# Side-chain changes in a minibinder against an N-acetyltransferase

Target, an N-acetyltransferase from Candidatus Methanosuratincola (possibly one domain of it): MEVVNTGKAFTIRLSPRSSAELAYHTEMDLIFLDSTYVPKKFRGKGVGSRLVEAAISHAKENGLRVVPVCPFAAEYFKKHPEHNGMLAQ

Starting binder, 63 residues: MIERIYKAFLAEVKKNAGSMSLEELAEFYSALEEIRGAKDIEAYLNAVSRYGKLRSEFRRKNQ

Predicted starting complex, target first:
Amino acid sequence: MEVVNTGKAFTIRLSPRSSAELAYHTEMDLIFLDSTYVPKKFRGKGVGSRLVEAAISHAKENGLRVVPVCPFAAEYFKKHPEHNGMLAQ
Amino acid sequence: MIERIYKAFLAEVKKNAGSMSLEELAEFYSALEEIRGAKDIEAYLNAVSRYGKLRSEFRRKNQ
């Protein structure tokens, strides 16, 4: 499934009426991962991880550092210490 | 860079303080101090995540 960046969120369309999203905003060289939503019937399928990974790739391409405000994103970074260099700290 | 993150979150808390109970406000300030006081990456991620959880709960209550 393709991840689309709207300028305010990374999104994945899951069905004609369902989408997952990771809402974000930027401030100078920081990208804040503000909230993650995955519809209940699509949870546990790696959708949220795909969204966070797209945000990390975007940050790399644009010289941004990541602030994982939403709990899902914070947990993703804990499980993936190979991405620690992308954290804003 | 933590200082910039702390200041951004503090500004957000101050913007919404008029809609917070004293208990909510105290919890937000506690999370902010955890961010400033984080001594390693895990503590930092936990503190930022705690801020995110408080913010999500606040937004849900004030819809």
């Amino acid at each position: 499934m393709e991840v689309v960046n709207t300028g305010k969120a990374f999104t994945i369309r899951l069905s004609p009426r369902s989408s997952a999203e990771l809402a974000y905003h930027t401030e100078m060289d920081l990208i804040f991962l503000d909230s993650t939503y995955v519809p209940k019937k699509f949870r546990g399928k790696g959708v949220g991880s795909r969204l966070v990974e797209a945000a990390i790739s975007h940050a790399k391409e644009n010289g941004l550092r990541v602030v994982p405000v939403c709990p899902f994103a914070a947990e993703y970074f804990k499980k993936h210490p190979e991405h620690n260099g992308m954290l804003a700290q | 860079m933590i200082e910039r993150i702390y200041k951004a979150f503090l500004a957000e808390v101050k913007k919404n303080a008029g809609s917070m109970s004293l208990e909510e406000l105290a919890e937000f300030y506690s999370a902010l101090e955890e961010i400033r006081g984080a001594k390693d990456i895990e503590a930092y991620l936990n503190a930022v995540s705690r801020y995110g959880k408080l913010r999500s709960e606040f937004r849900r209550k004030n819809q």

The site runs across the target's strands, including L30, F32, V67 and P68, to helical residues P71, F77 and K78 and the C-terminal L87, A88 and Q89. Acidic D29 and D34 flank this largely nonpolar surface. The binder meets it with its N-terminus and helices 1 and 3.

All structures and binding effects described here come from computation, not measurement. Each variant mutates the baseline, the best binder so far, and is compared with it.

## 1. M1→Q, N46→Y

The binder's N-terminal M1 rests against target L30, R65, A88 and Q89, while N46 in helix 3 hydrogen-bonds to target K78. With both replaced, predicted affinity decreases sharply.

Q1 keeps only target Q89, adding a backbone hydrogen bond, and Y46 finds no steady partner. Lost packing, the lost bond to K78, or both may be responsible.

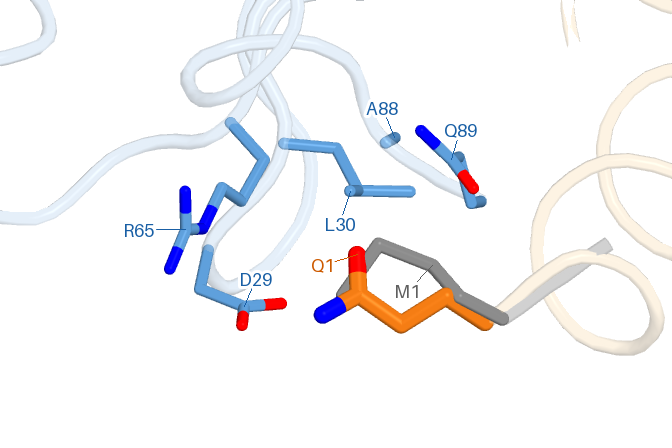
M1→Q near target L30, R65, A88 and Q89, with the old side chain gray, the new one orange and target residues blue. Each close-up shows one of several predicted models, with close polar atoms joined by dashes; the text counts only contacts that most of the models share.

## 2. A11→R, I41→V, Y44→W

A11 in helix 1 has no steady target contact. In helix 3, I41 lies against target N84 and Q89, and Y44 against A88 and Q89, hydrogen-bonding to the A88 backbone. The variant outperforms the baseline in silico, and all three mutations are carried forward.

R11 forms a salt bridge with target E27, while V41 only grazes the surface. W44 gives up the hydrogen bond but extends its packing to target V67, P68 and L87. The charge pair and the broader ring are both plausible contributors.

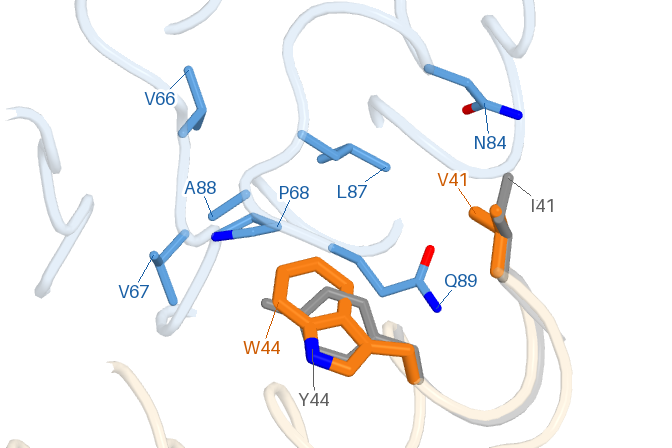
Y44→W and I41→V beside target V67, P68, N84 and L87 to Q89.

## 3. F9→M, N46→G

F9 in helix 1 covers target F32 and V69, and N46 bonds to target K78. Predicted binding is weaker after the change.

M9 merely brushes target F32, V67 and V69, and G46 has no side chain to offer K78. Small packing gains by binder R4, V48 and Y51 apparently fail to compensate. Glycine may also destabilize helix 3.

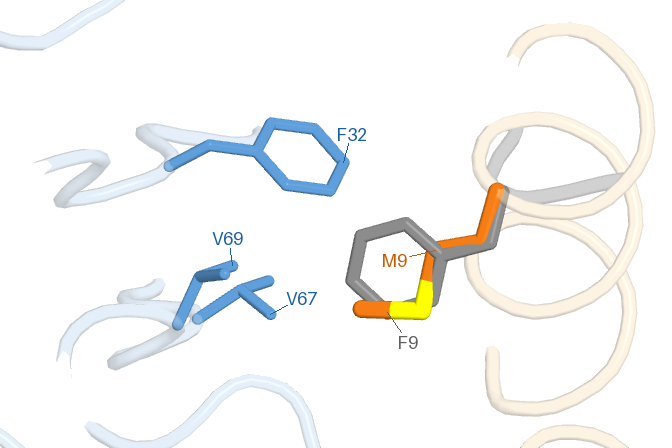
F9→M facing target F32, V67 and V69.

## 4. W44→M, V48→K

W44 spans target V67, P68 and the C-terminus, and V48, a helical turn away, touches target V69. This pair underperforms by a wide margin in silico.

No reliable binding arrangement emerges, so new contacts cannot be assigned. Removing a large ring while placing a charge against nonpolar surface probably undermines the center of the interface.

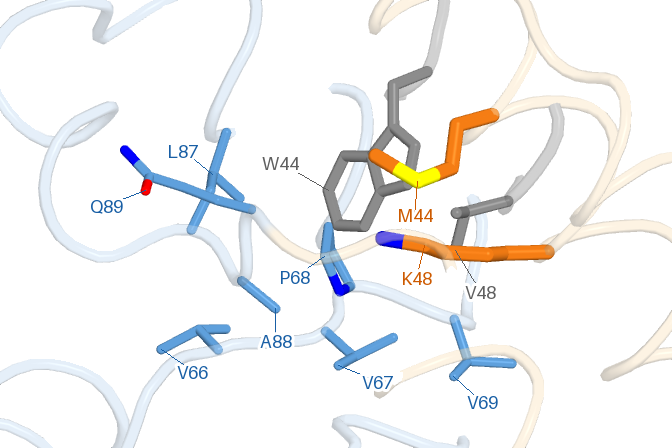
W44→M and V48→K with target V66 to V69 and L87 to Q89.

## 5. A8→Q, D40→E, G52→R

All three original residues make only glancing contact: A8 in helix 1 with target E27 and F32, loop residue D40 with Q89, and G52 in helix 3 with V69. Predicted affinity decreases steeply.

The binder's placement is again uncertain. Long polar side chains may fit poorly where alanine and glycine sat, although no contacts are available to confirm this.

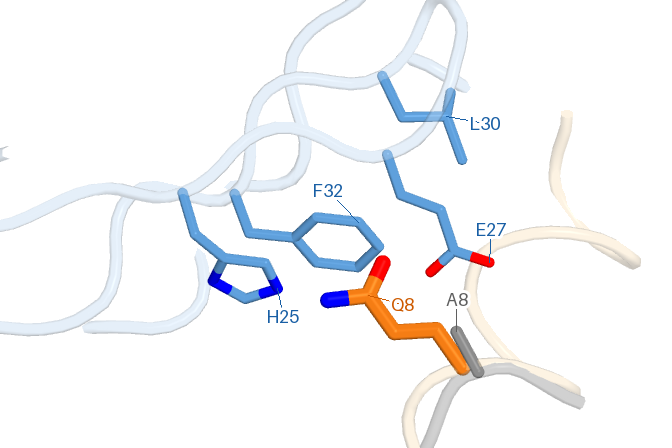
A8→Q, laid onto the baseline pose, near target H25, E27, L30 and F32.

## 6. F9→E, S49→K

F9 contacts target F32 and V69, while S49 in helix 3 skims target V69, P71 and A74. The result is much weaker predicted binding.

E9 hardly reaches target F32. K49 meets target P71 and A74 and forms a salt bridge with E75, but lies near the like charge of K78, and binder K53 loses P71. That repulsion and a carboxylate beside a nonpolar patch could outweigh the new bridge.

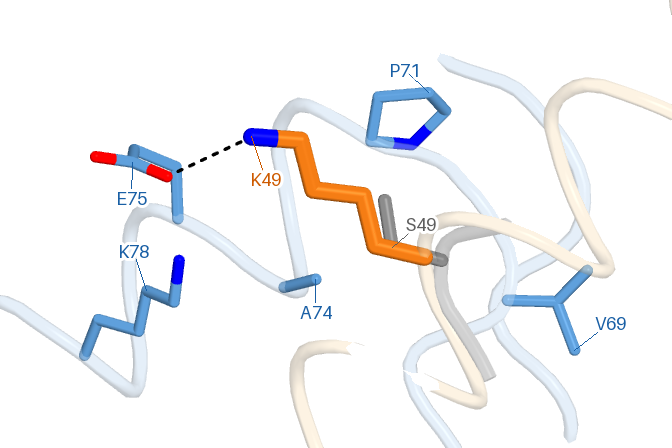
S49→K among target P71, A74, E75 and K78.

## 7. A8→I, W44→F, S49→A

A8 lightly touches target E27 and F32, W44 bridges target V67 and P68 to the C-terminus, and S49 grazes target V69, P71 and A74. Predicted affinity is essentially unchanged, and the baseline stays.

I8 packs against target E27 and F32, F44 retains only L87 to Q89, and A49 remains peripheral. Binder V41 and V48 gain target N84 and V67, respectively. The added packing may offset the smaller ring.

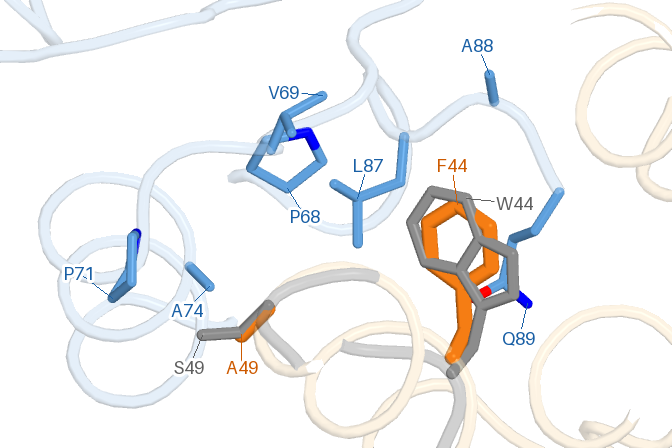
W44→F and S49→A alongside target P68, V69, P71, A74 and L87 to Q89.

## 8. I5→V, F9→L

In helix 1, I5 sits against target V67 and A88, and F9 against target F32 and V69. Predicted affinity increases, and both mutations enter the baseline.

V5 keeps target V67 and L9 keeps F32. Binder V48 gains target P68, while M1 gains Q89 and loses L30. The contacts do not clearly explain the improvement; smaller nonpolar side chains may let the helices seat better.

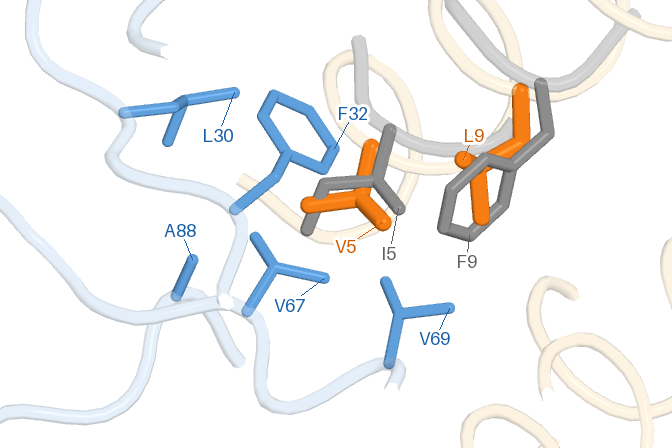
I5→V and F9→L opposite target L30, F32, V67, V69 and A88.

## 9. R4→L, V5→I, Y51→F

R4 in helix 1 forms a salt bridge with target D29, V5 touches V67, and Y51 in helix 3 skims V69. In silico, this combination underperforms the baseline.

L4 trades the bridge for packing against target M28 and L30. I5 regains target A88 and F51 changes little, but binder M1 and I2 both lose target Q89. The missing charge pair and looser N-terminus are likely costs.

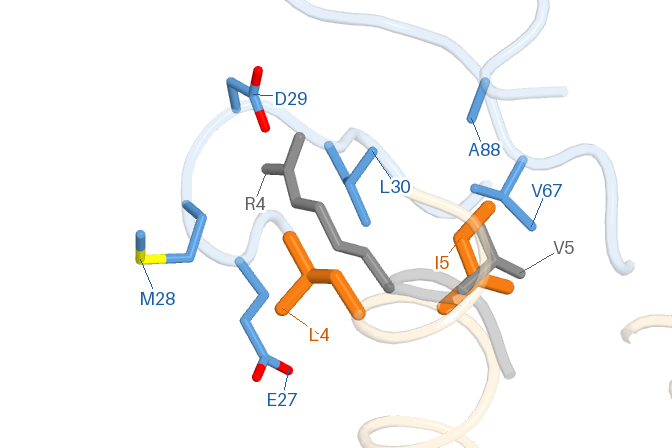
R4→L and V5→I near target E27 to L30, V67 and A88.

## 10. V5→I, V41→I, W44→Y

These mutations restore starting residues. V5 contacts target V67, V41 grazes N84, L87 and Q89, and W44 covers V67, P68 and the C-terminus. Predicted binding is weaker.

I5 adds target A88, and I41 settles against N84 and Q89. Y44 hydrogen-bonds to the target A88 backbone but loses the tryptophan's packing, and binder L45 loses target P68. The bond appears to be a poor substitute for broad nonpolar contact.

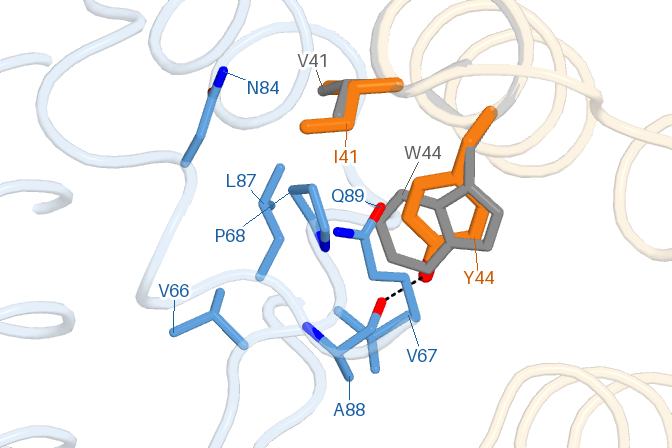
W44→Y and V41→I with target V66 to P68, N84 and L87 to Q89.

## 11. V5→I, V41→F, W44→Y

The same positions change: V5 on target V67, V41 near N84, and W44 across V67, P68 and the C-terminus. Here predicted affinity decreases greatly.

F41 presses against target N84, L87 and Q89, Y44 holds only A88, and binder V48 loses target P68. Only position 41 differs from variant 10, so phenylalanine accounts for the further decline, perhaps by propping helix 3 away from the target.

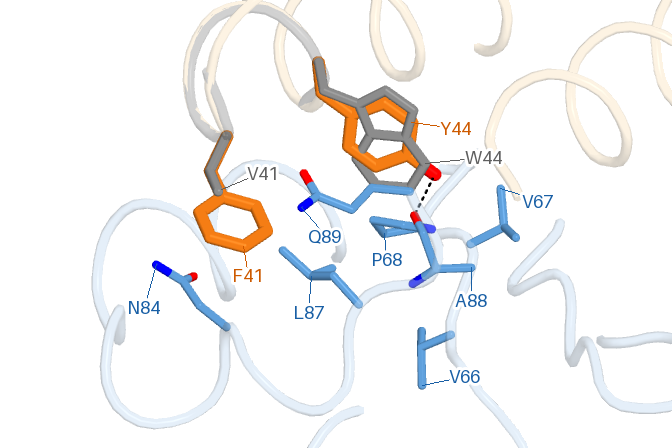
W44→Y and V41→F beside target V66 to P68, N84 and L87 to Q89.

## 12. I2→S, V41→F, L45→M

I2 in helix 1 rests on target Q89, and V41 lies near N84. L45 in helix 3 nestles among target P68, F77, K78 and L87. The variant underperforms badly in silico.

S2 scarcely touches the target's C-terminus, and F41 again contacts N84, L87 and Q89. M45 keeps the leucine's partners and adds target A74. Bulk at 41 is a suspect, as is lost packing at 2.

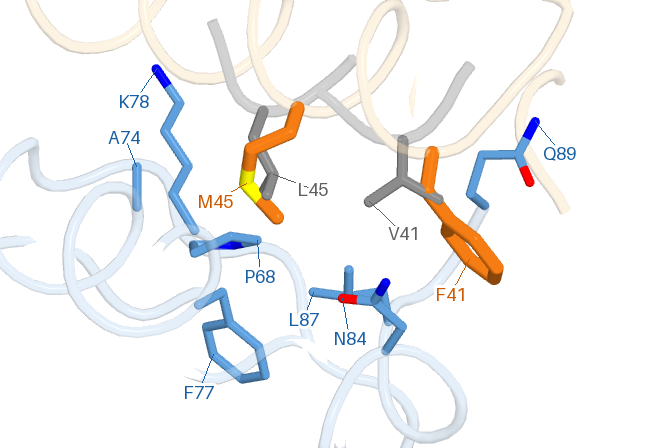
L45→M and V41→F among target P68, A74, F77, K78, N84, L87 and Q89.

## 13. I2→H, L45→M, V48→F

I2 contacts target Q89, L45 fills the hollow beside F77, and V48 sits on P68 and V69. Predicted binding is far weaker.

H2 largely releases target Q89, M45 adds A74, and F48 shifts to V67 and P68. Binder W44 loses those same two residues, suggesting that the new ring competes with it for space. Binder M1 also loses target R65.

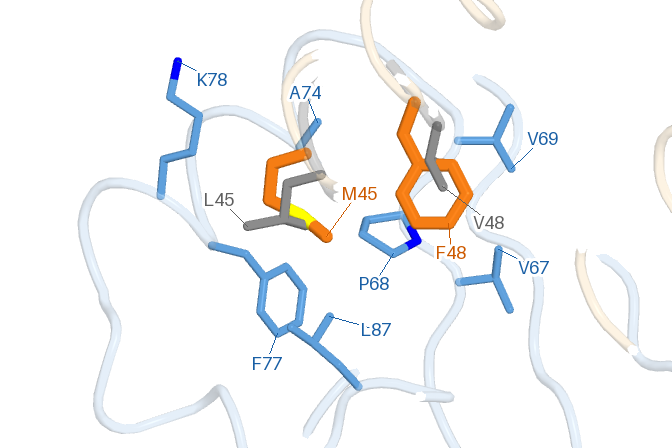
L45→M and V48→F facing target V67 to V69, A74, F77, K78 and L87.

## 14. R4→K, L45→A

R4 pairs with target D29, and L45 contacts target P68, F77, K78 and L87. Predicted affinity decreases.

K4 preserves the salt bridge, whereas A45 only brushes target A74. The vacated hollow is the likelier cause, despite new contacts from binder M1 and V5 to target L30.

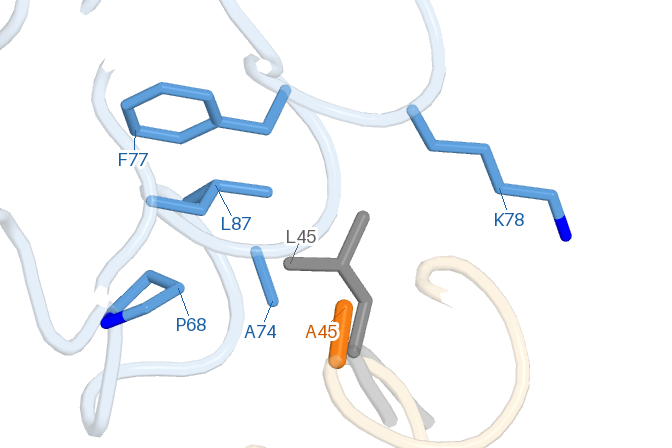
L45→A near target P68, A74, F77, K78 and L87.

## 15. V5→T, L9→I, R55→A

V5 and L9 meet target V67 and F32, respectively. R55 in helix 3 lies against target D34 and V69, engaging D34 through a salt bridge and a backbone hydrogen bond. Together, the mutations give weaker predicted binding.

T5 keeps target V67 and bonds to the A88 backbone, and I9 keeps F32. A55 makes no steady contact, so losing the arginine's anchor is the most plausible explanation.

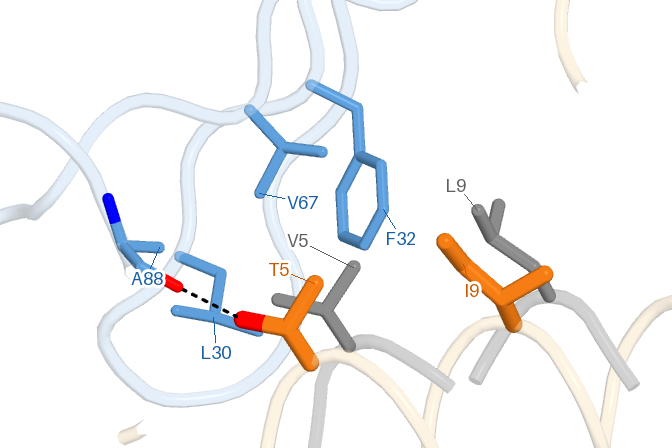
V5→T and L9→I opposite target L30, F32, V67 and A88.

## 16. L45→M, V48→P

L45 occupies the hollow beside target F77, and V48 covers target P68 and V69. A large decrease in predicted affinity follows.

The binder shifts position. P48 has no steady contact, M45 exchanges target K78 for A74, and binder M1, I2 and W44 each lose a partner. Proline lacks a backbone amide hydrogen and probably distorts helix 3.

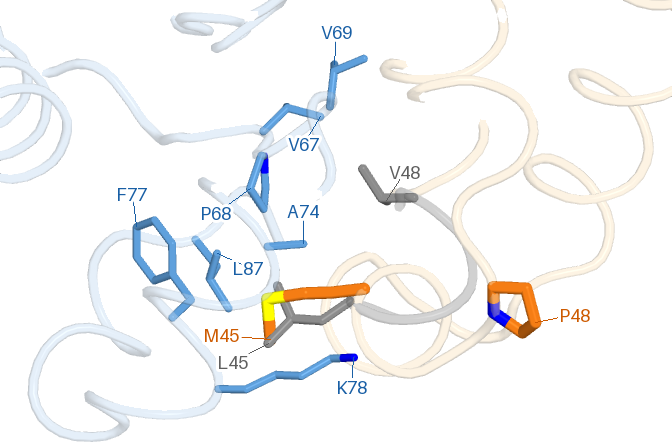
L45→M and V48→P with target V67 to V69, A74, F77, K78 and L87.

## 17. M1→Q, W44→Y, S49→N

M1 touches target R65, A88 and Q89, W44 spans V67, P68 and the C-terminus, and S49 skims V69, P71 and A74. The variant strongly underperforms in silico.

Q1 loses target A88, Y44 keeps only Q89 and a bond to the A88 backbone, and N49 meets A74 and bonds to E75. Binder L45 and V48 lose target P68 and V69, respectively. Again, new hydrogen bonds seem unable to replace central packing.

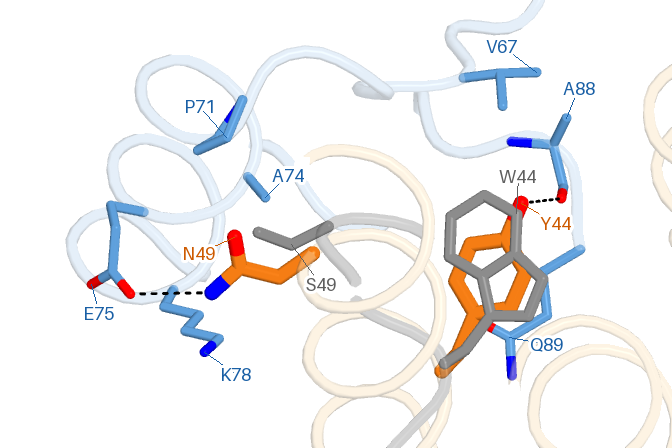
W44→Y and S49→N near target V67, P71, A74, E75, K78, A88 and Q89.

## 18. I2→F, G52→Y

I2 lies against target Q89, and G52 sits just off target V69. With aromatic rings at both positions, predicted binding is much weaker.

F2 keeps target Q89 and Y52 reaches V69, but binder M1 loses target R65 and A88, and L9 loses F32. The added bulk may lift helix 1 away from the strands.

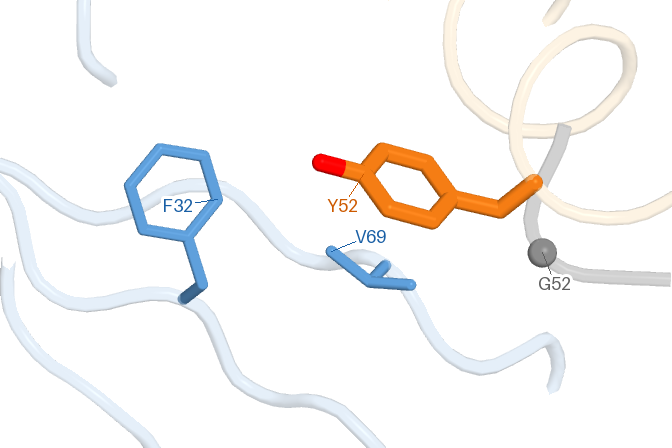
G52→Y beside target F32 and V69.

## The final design and what the target favors

The best design is variant 8, which carries I5→V, F9→L, A11→R, I41→V and Y44→W. Its predicted binding is much stronger than the starting binder's, and its interface is modelled with confidence.

Final binder: MIERVYKALLREVKKNAGSMSLEELAEFYSALEEIRGAKDVEAWLNAVSRYGKLRSEFRRKNQ

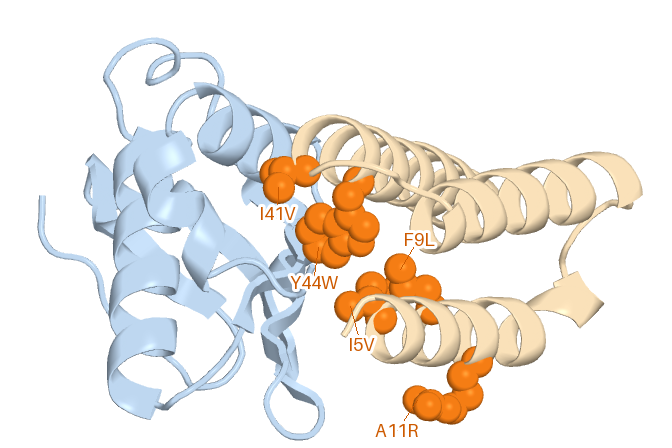
The final complex, with the target pale blue, the binder pale orange and side chains that differ from the start as orange spheres.

Because mutations came in groups, most single-position preferences are inferences. The predictions favor a nonpolar center on helix 3: a large aromatic at 44, preferably tryptophan, spanning target V67, P68 and the C-terminus; leucine at 45 beside target F77; and compact valine at 48 over target P68 and V69. Moderately sized aliphatic residues complete the fit, with binder V5 on target V67, L9 on F32, and M1 and I2 at the target's C-terminus.

Around the rim, the predictions favor positive side chains at binder positions 4, 11 and 55, facing target D29, E27 and D34, and a hydrogen-bonding residue at 46 for target K78.

They disfavor bulky side chains at binder positions 41, 48 and 52, charge at 9 or 48, polar replacements at 1 and 2, and proline within helix 3. Every variant with methionine or alanine at 45 also fares worse. Extra contacts generally bring no predicted benefit when they come at the expense of existing packing.